# Designing a nanobody against a DUF2251 domain-containing protein

The target, a DUF2251 domain-containing protein: MQSLLFTPGDAYLAADSSTYPWYVVFEDEGVAAYFYACDRTRGTDDDAIVDAMLVYNVSSLRDPEKQRLASIQWSRDGMQAVMYLDGVAQGLFDFAKRIGSCRLDFPNFMAAQGETWRQSSHAWDDEALRTFESGLYAEPAN

The starting nanobody, numbered sequentially along its chain: QVQLQESGGGLVQPGGSLRLSCAASGTSSLYGGVGWYRQAPGKERELVASIGIMGNLRYAESVEGRFTISRDNVKNTLYLQMNSLKPEDTAMYYCRDKYYNSWGQGTQVTVSS

Every structure and every change in binding described here is a computed prediction, with no measurement to confirm it.

## Step 1

Q: If we give the binder aspartate in place of Tyr31 and asparagine in place of Ile53, should we expect improvement?

A: No, expect a large decline, so the starting design remains the running best. In CDR1, Tyr31 rests against target Thr44, while in CDR2, Ile53 sits among target residues including Val25, Tyr36 and Ile49. The variant cannot be placed reliably, but polar asparagine probably suits that hydrophobic patch poorly.

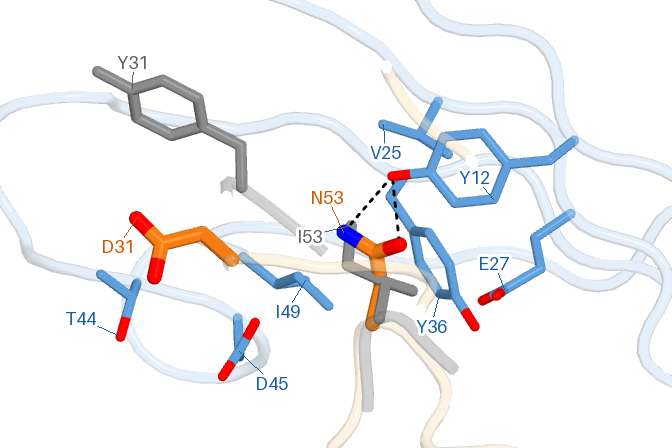
Asparagine in place of Ile53 and aspartate in place of Tyr31, with old side chains gray, new ones orange and target residues, including Val25, Tyr36 and Thr44, blue. Each close-up shows one of several predicted models, with close polar atoms joined by dashes; some don't hold up in repeat predictions, and the text doesn't count them.

## Step 2

Q: Up, down or flat: how does predicted binding move with serine in place of Gly33 and aspartate in place of Tyr99?

A: Far down. Gly33 in CDR1 only grazes target Tyr12, but Tyr99 in CDR3 lies against target Ala14, Asp16 and Tyr23 and hydrogen-bonds to Asp16 and Arg40. The new arrangement is uncertain, though aspartate lacks the ring and may repel Asp16.

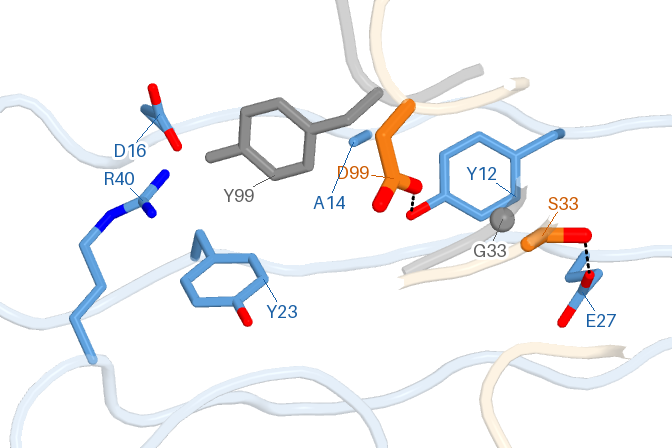
Aspartate in place of Tyr99 and serine in place of Gly33, with target Tyr12, Asp16 and Arg40.

## Step 3

Q: Where does a binder with tyrosine in place of Lys98 and leucine in place of Tyr99 land relative to the running best?

A: Far below it in the prediction, with no dependable structure. Lys98 in CDR3 forms a salt bridge with target Asp10 and leans on target Tyr12. Losing its charge, the hydroxyl of Tyr99, or both could explain the drop.

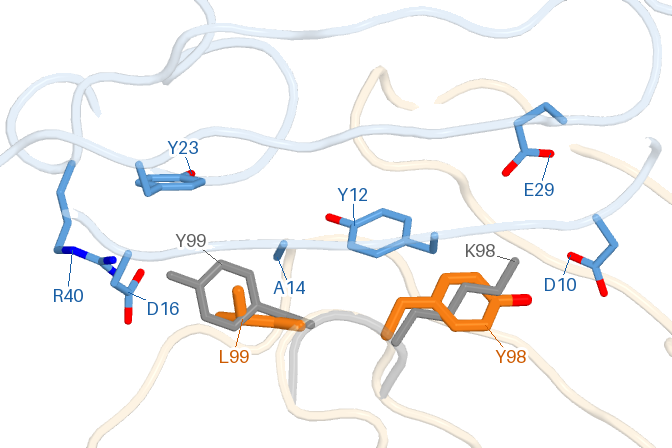
Tyrosine in place of Lys98 and leucine in place of Tyr99, overlaid on the earlier pose with target Asp10, Tyr12 and Asp16.

## Step 4

Q: Should we expect a better binder with aspartate in place of Tyr31 and tryptophan in place of Met54?

A: No, expect a steep decline. Tyr31 touches target Thr44, and Met54 in CDR2 fits against target Tyr36 and Ile49. The new contacts are unknown. Rigid tryptophan may not fit where flexible methionine does, or aspartate may be unwelcome on this acidic surface.

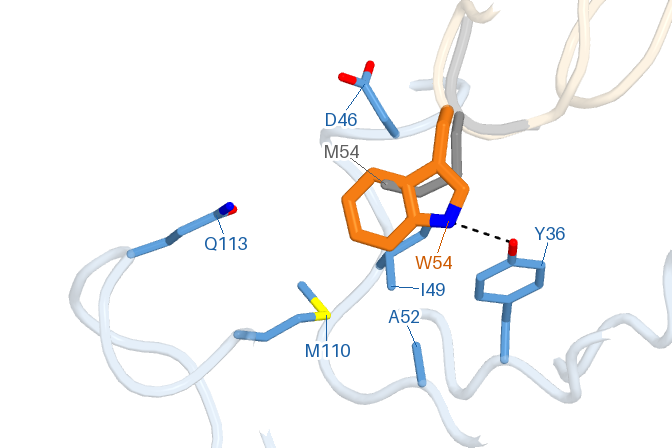
Tryptophan in place of Met54, with target Tyr36, Ile49 and Met110.

## Step 5

Q: Does predicted binding go up, go down or stay flat with methionine in place of Lys98 and valine in place of Tyr99?

A: Sharply down. No trustworthy placement emerges, but neither nonpolar side chain can reproduce the salt bridge to target Asp10 or the hydrogen bonds to target Asp16 and Arg40. Hydrophobic contact alone seems insufficient here.

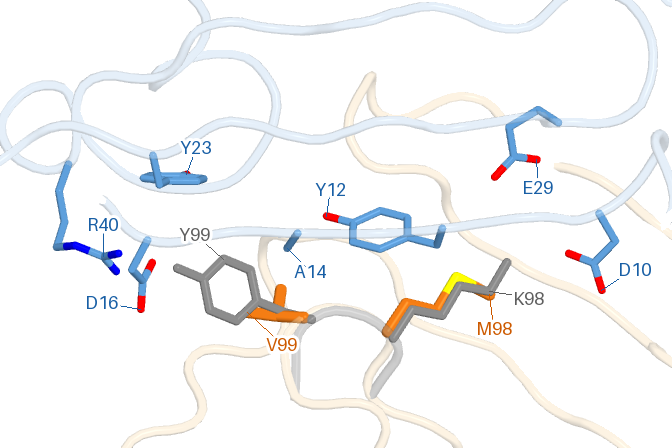
Methionine in place of Lys98 and valine in place of Tyr99, overlaid on the earlier pose with target Asp10, Asp16 and Arg40.

## Step 6

Q: Where do tyrosine in place of Ser50 and valine in place of Tyr99 leave the binder relative to the running best?

A: Far below it, as computed, and its position on the target is unresolved. Ser50 in CDR2 has no consistent target contact to lose, although a ring there might crowd its neighbours. Valine, meanwhile, lacks the reach and hydroxyl that connect Tyr99 to target Asp16 and Arg40.

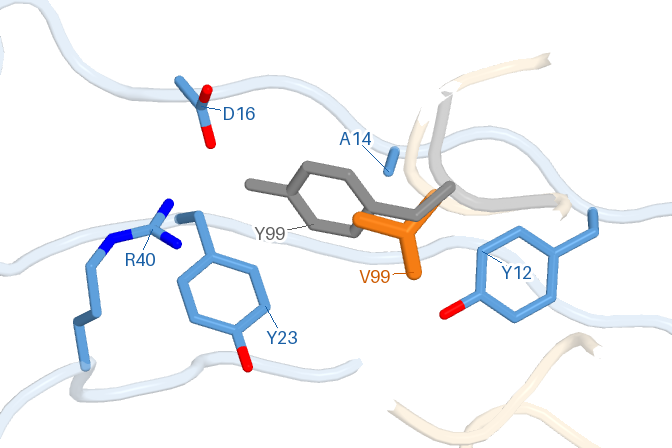
Valine in place of Tyr99, overlaid on the earlier pose with target Ala14, Asp16 and Tyr23.

## Step 7

Q: If we introduce glycine in place of Tyr31 and phenylalanine in place of Gly33, should the binder improve?

A: No, expect a large decline. CDR1 loses the ring that meets target Thr44 and gains one where glycine just brushes target Tyr12. A looser loop or a clash is plausible, but the model is too uncertain to show either.

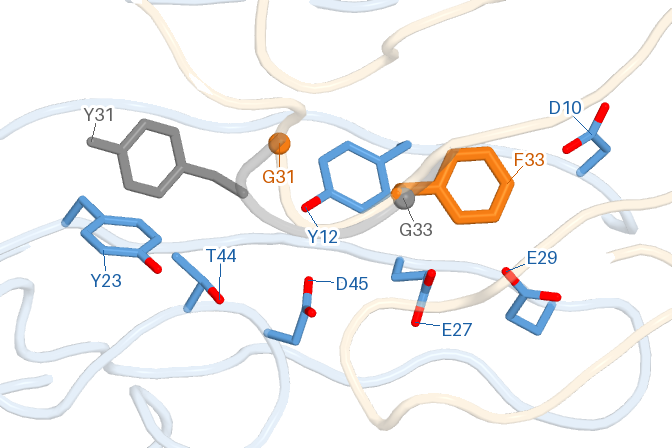
Glycine in place of Tyr31 and phenylalanine in place of Gly33, overlaid on the earlier pose with target Tyr12 and Thr44.

## Step 8

Q: Up, down or flat: what is predicted for a binder with arginine in place of Gly32 and tyrosine in place of Ile53?

A: Far down, with no reliable geometry. In the running best, the backbone of Gly32 in CDR1 hydrogen-bonds to target Asp45, and that of Ile53 to target Glu27 and Asp46. Such a close approach may leave little room for larger side chains.

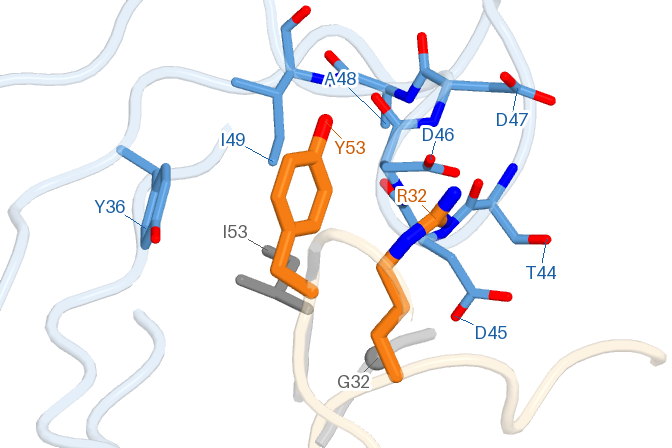
Arginine in place of Gly32 and tyrosine in place of Ile53, overlaid on the earlier pose with target Tyr36, Asp45 and Asp46.

## Step 9

Q: Against the running best, where does a binder with arginine in place of Ile51 and glutamine in place of Met54 land?

A: Below it, by prediction. Ile51 in CDR2 has no lasting target contact, whereas arginine forms a salt bridge with target Asp45. Gln54 still touches target Tyr36 and adds a hydrogen bond to it, but loses target Ile49. The polar gains may not repay the lost hydrophobic contact, or arginine may disturb the binder's own packing.

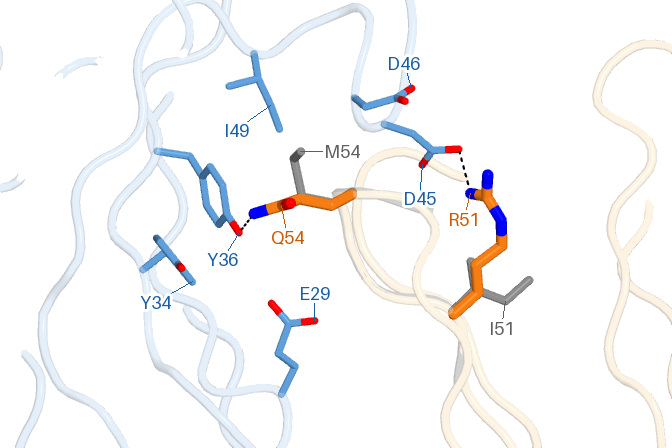
Arginine in place of Ile51 and glutamine in place of Met54, with target Tyr36, Asp45 and Ile49.

## Step 10

Q: Should we expect asparagine in place of Lys98 and glutamine in place of Tyr99 to improve the binder?

A: No, expect a severe decline. Amides can hydrogen-bond, but offer neither a charge for target Asp10 nor a ring for target Ala14 and Tyr23. With the complex unresolved, we can only infer that polarity alone is not enough.

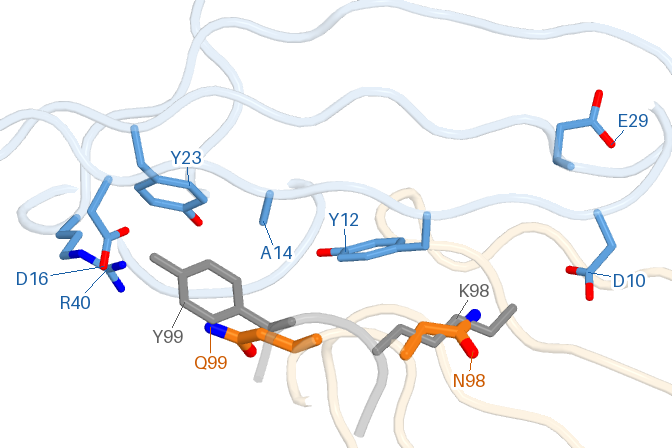
Asparagine in place of Lys98 and glutamine in place of Tyr99, with target Asp10, Ala14 and Tyr23.

## Step 11

Q: Is predicted binding up, down or flat with aspartate in place of Tyr31 and tyrosine in place of Arg58?

A: Far down. Arg58 in CDR2 hydrogen-bonds to the backbone of target Gly9 and lies against target Glu29, while binder Tyr31 meets target Thr44. The new contacts cannot be trusted, but both replacements make the binder more negative, probably a handicap at this acidic site.

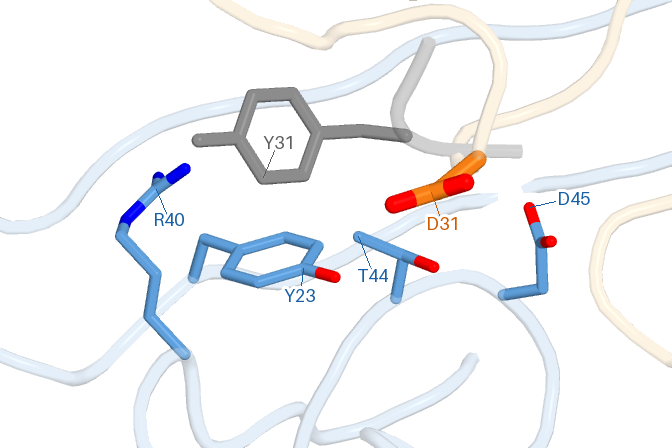
Aspartate in place of Tyr31, overlaid on the earlier pose with target Arg40, Thr44 and Asp45.

## Step 12

Q: Where does a binder with arginine in place of Tyr31 and leucine in place of Ile53 land relative to the running best?

A: Above it in the prediction, so both replacements enter the new running best. Arg31 keeps the contact with target Thr44 and adds a hydrogen bond to target Tyr23, despite lying near the target's like-charged Arg40. Leu53 preserves the hydrophobic contacts and backbone hydrogen bonds but no longer presses against target Glu27. The gain could come from the new bond, the added positive charge or leucine's shape.

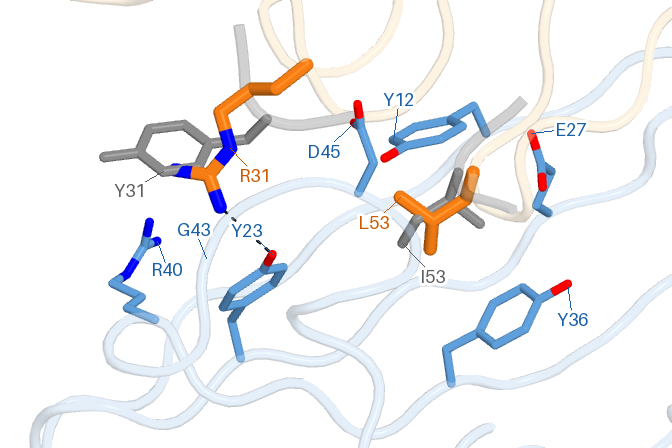
Arginine in place of Tyr31 and leucine in place of Ile53, with target Tyr23, Glu27, Tyr36 and Arg40.

## Step 13

Q: If we now put isoleucine in place of Leu53 and arginine in place of Tyr99, should the binder improve?

A: No, expect a decline, and neither is kept. Ile53 lacks the backbone hydrogen bond to target Asp46 here. Arg99 still touches target Tyr12 but loses target Ala14 and Tyr23 along with tyrosine's hydrogen bonds, and brings a positive charge near target Arg40. Added positive charge is apparently no general remedy.

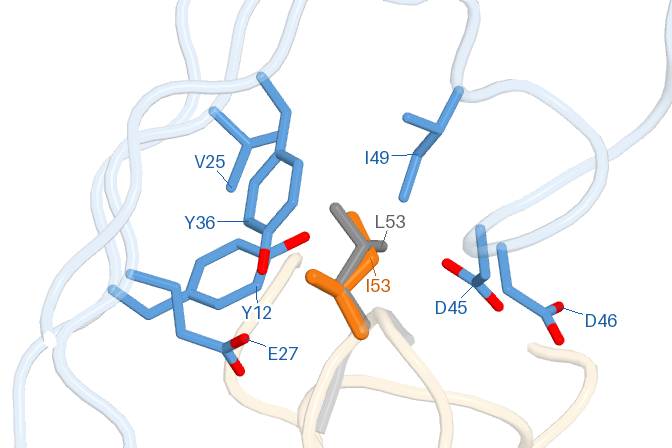
Isoleucine in place of Leu53, with target Val25, Glu27, Tyr36 and Asp46.

## Step 14

Q: Up, down or flat: how do alanine in place of Ser29 and serine in place of Gly52 affect predicted binding?

A: Far up, and this variant becomes the running best. Position 29 in CDR1 only skims target Thr44 before and after. In CDR2, Gly52 hardly reaches target Glu27, whereas Ser52 settles against target Glu29. Elsewhere, binder Met54 gains target Tyr34 and binder Gly32 loses its hydrogen bond to target Asp45. Serine may fill a gap and steady the loop, though neither replacement is tested alone.

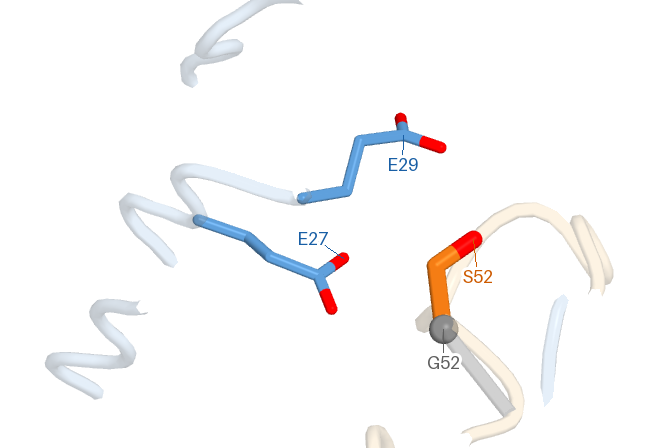
Serine in place of Gly52, with target Glu27 and Glu29.

## Step 15

Q: Where do methionine in place of Leu53 and tryptophan in place of Asn56 put the binder relative to the running best?

A: Below it, as modelled, so both are dropped. Met53 trades target Asp45 for target Tyr23. Asn56 in CDR2 hydrogen-bonds to target Glu29, while tryptophan finds no stable partner. Binder Arg58 gives up target Gly9 for a salt bridge with Glu29 and contact with target Val31. The lost hydrogen bonds may outweigh these gains.

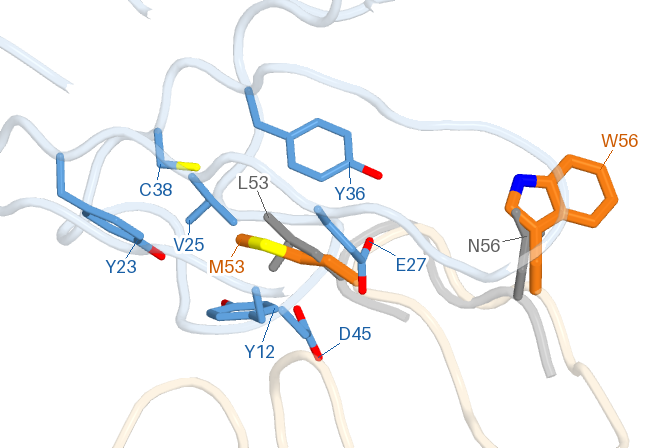
Methionine in place of Leu53 and tryptophan in place of Asn56, with target Tyr23, Val25 and Tyr36.

## Step 16

Q: Should we expect the binder to improve with tyrosine in place of Arg31 and isoleucine in place of Leu53?

A: No, expect a large decline, which supports keeping the pair from step 12. Arg31 by now rests against target Arg40, and tyrosine returns to target Thr44. Position 53 keeps its partners. Binder Met54 shifts from target Tyr34 to Ile49, binder Asn56 loses packing with target Glu29, and binder Gly32 regains its bond to target Asp45. These modest shifts do not explain so large a drop.

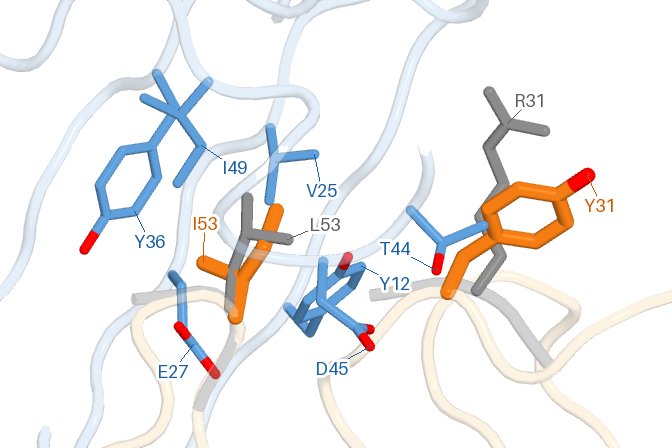
Tyrosine in place of Arg31 and isoleucine in place of Leu53, with target Val25, Tyr36 and Thr44.

## Step 17

Q: With alanine in place of Gly33 and isoleucine in place of Leu53, is predicted binding up, down or flat?

A: Down, so the running best stands. The backbone of Gly33 now hydrogen-bonds to target Tyr12, and alanine turns this into simple packing. Ile53 leans on target Glu27 instead of Asp45, and binder Met54 again exchanges target Tyr34 for Ile49. The lost bond may matter, as may isoleucine's branching close to the backbone.

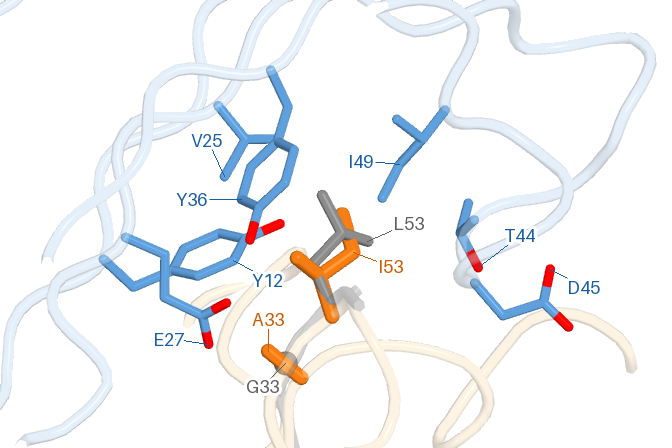
Alanine in place of Gly33 and isoleucine in place of Leu53, with target Tyr12, Glu27 and Ile49.

## Step 18

Q: Where does a binder with serine in place of Ala29 and histidine in place of Ser52 land relative to the running best?

A: Below it in the prediction, and neither is kept. Binder position 29 still only grazes target Thr44. His52 reaches both target Glu27 and Glu29, but binder Met54 loses target Tyr34 and binder Asn56 loses packing with Glu29. The larger ring may nudge the rest of CDR2 out of place.

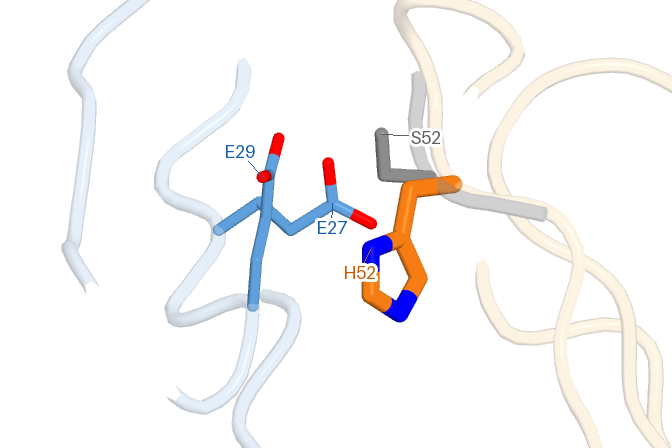
Histidine in place of Ser52, with target Glu27 and Glu29.

## The final design and what the target wants

The overall best comes from step 14. It carries Ala29, Arg31, Ser52 and Leu53, has a confidently modelled interface, and is predicted to bind far better than the start.

Its sequence: QVQLQESGGGLVQPGGSLRLSCAASGTSALRGGVGWYRQAPGKERELVASISLMGNLRYAESVEGRFTISRDNVKNTLYLQMNSLKPEDTAMYYCRDKYYNSWGQGTQVTVSS

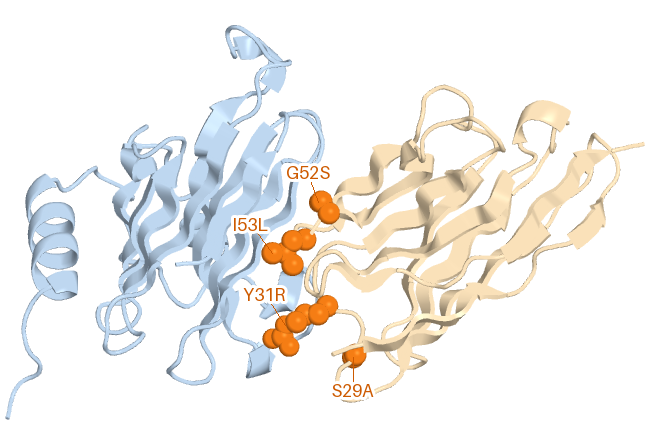
The final complex, with the target pale blue, the binder pale orange and the side chains that differ from the start as orange spheres.

In CDR2, the predictions favor medium-sized hydrophobic side chains: Leu53 against target Val25, Tyr36 and Ile49, and Met54 against target Tyr34, Tyr36 and Phe109. Around them, small polar Ser52 and Asn56 meet target Glu29, and Arg58 bonds to the backbone of target Gly9.

In CDR3, they favor positive Lys98 for target Asp10, and Tyr99, with a ring for target Ala14 and Tyr23 and a hydroxyl for target Asp16. In CDR1, they favor Ala29 and Arg31, whose contacts explain little, and glycines at 32 and 33, whose backbones bond to target Thr44 and Tyr12. The binder's framework adds hydrogen bonds from Tyr37, Arg71 and Asn73 to target Asp10, Thr44 and Asp45, respectively.

The predictions argue against aspartate at binder position 31, replacing Lys98 or Tyr99, enlarging Gly32 or Gly33, and placing rings at 52, 53, 54 or 56. Because every step changes two residues together, each preference for a single position remains an inference.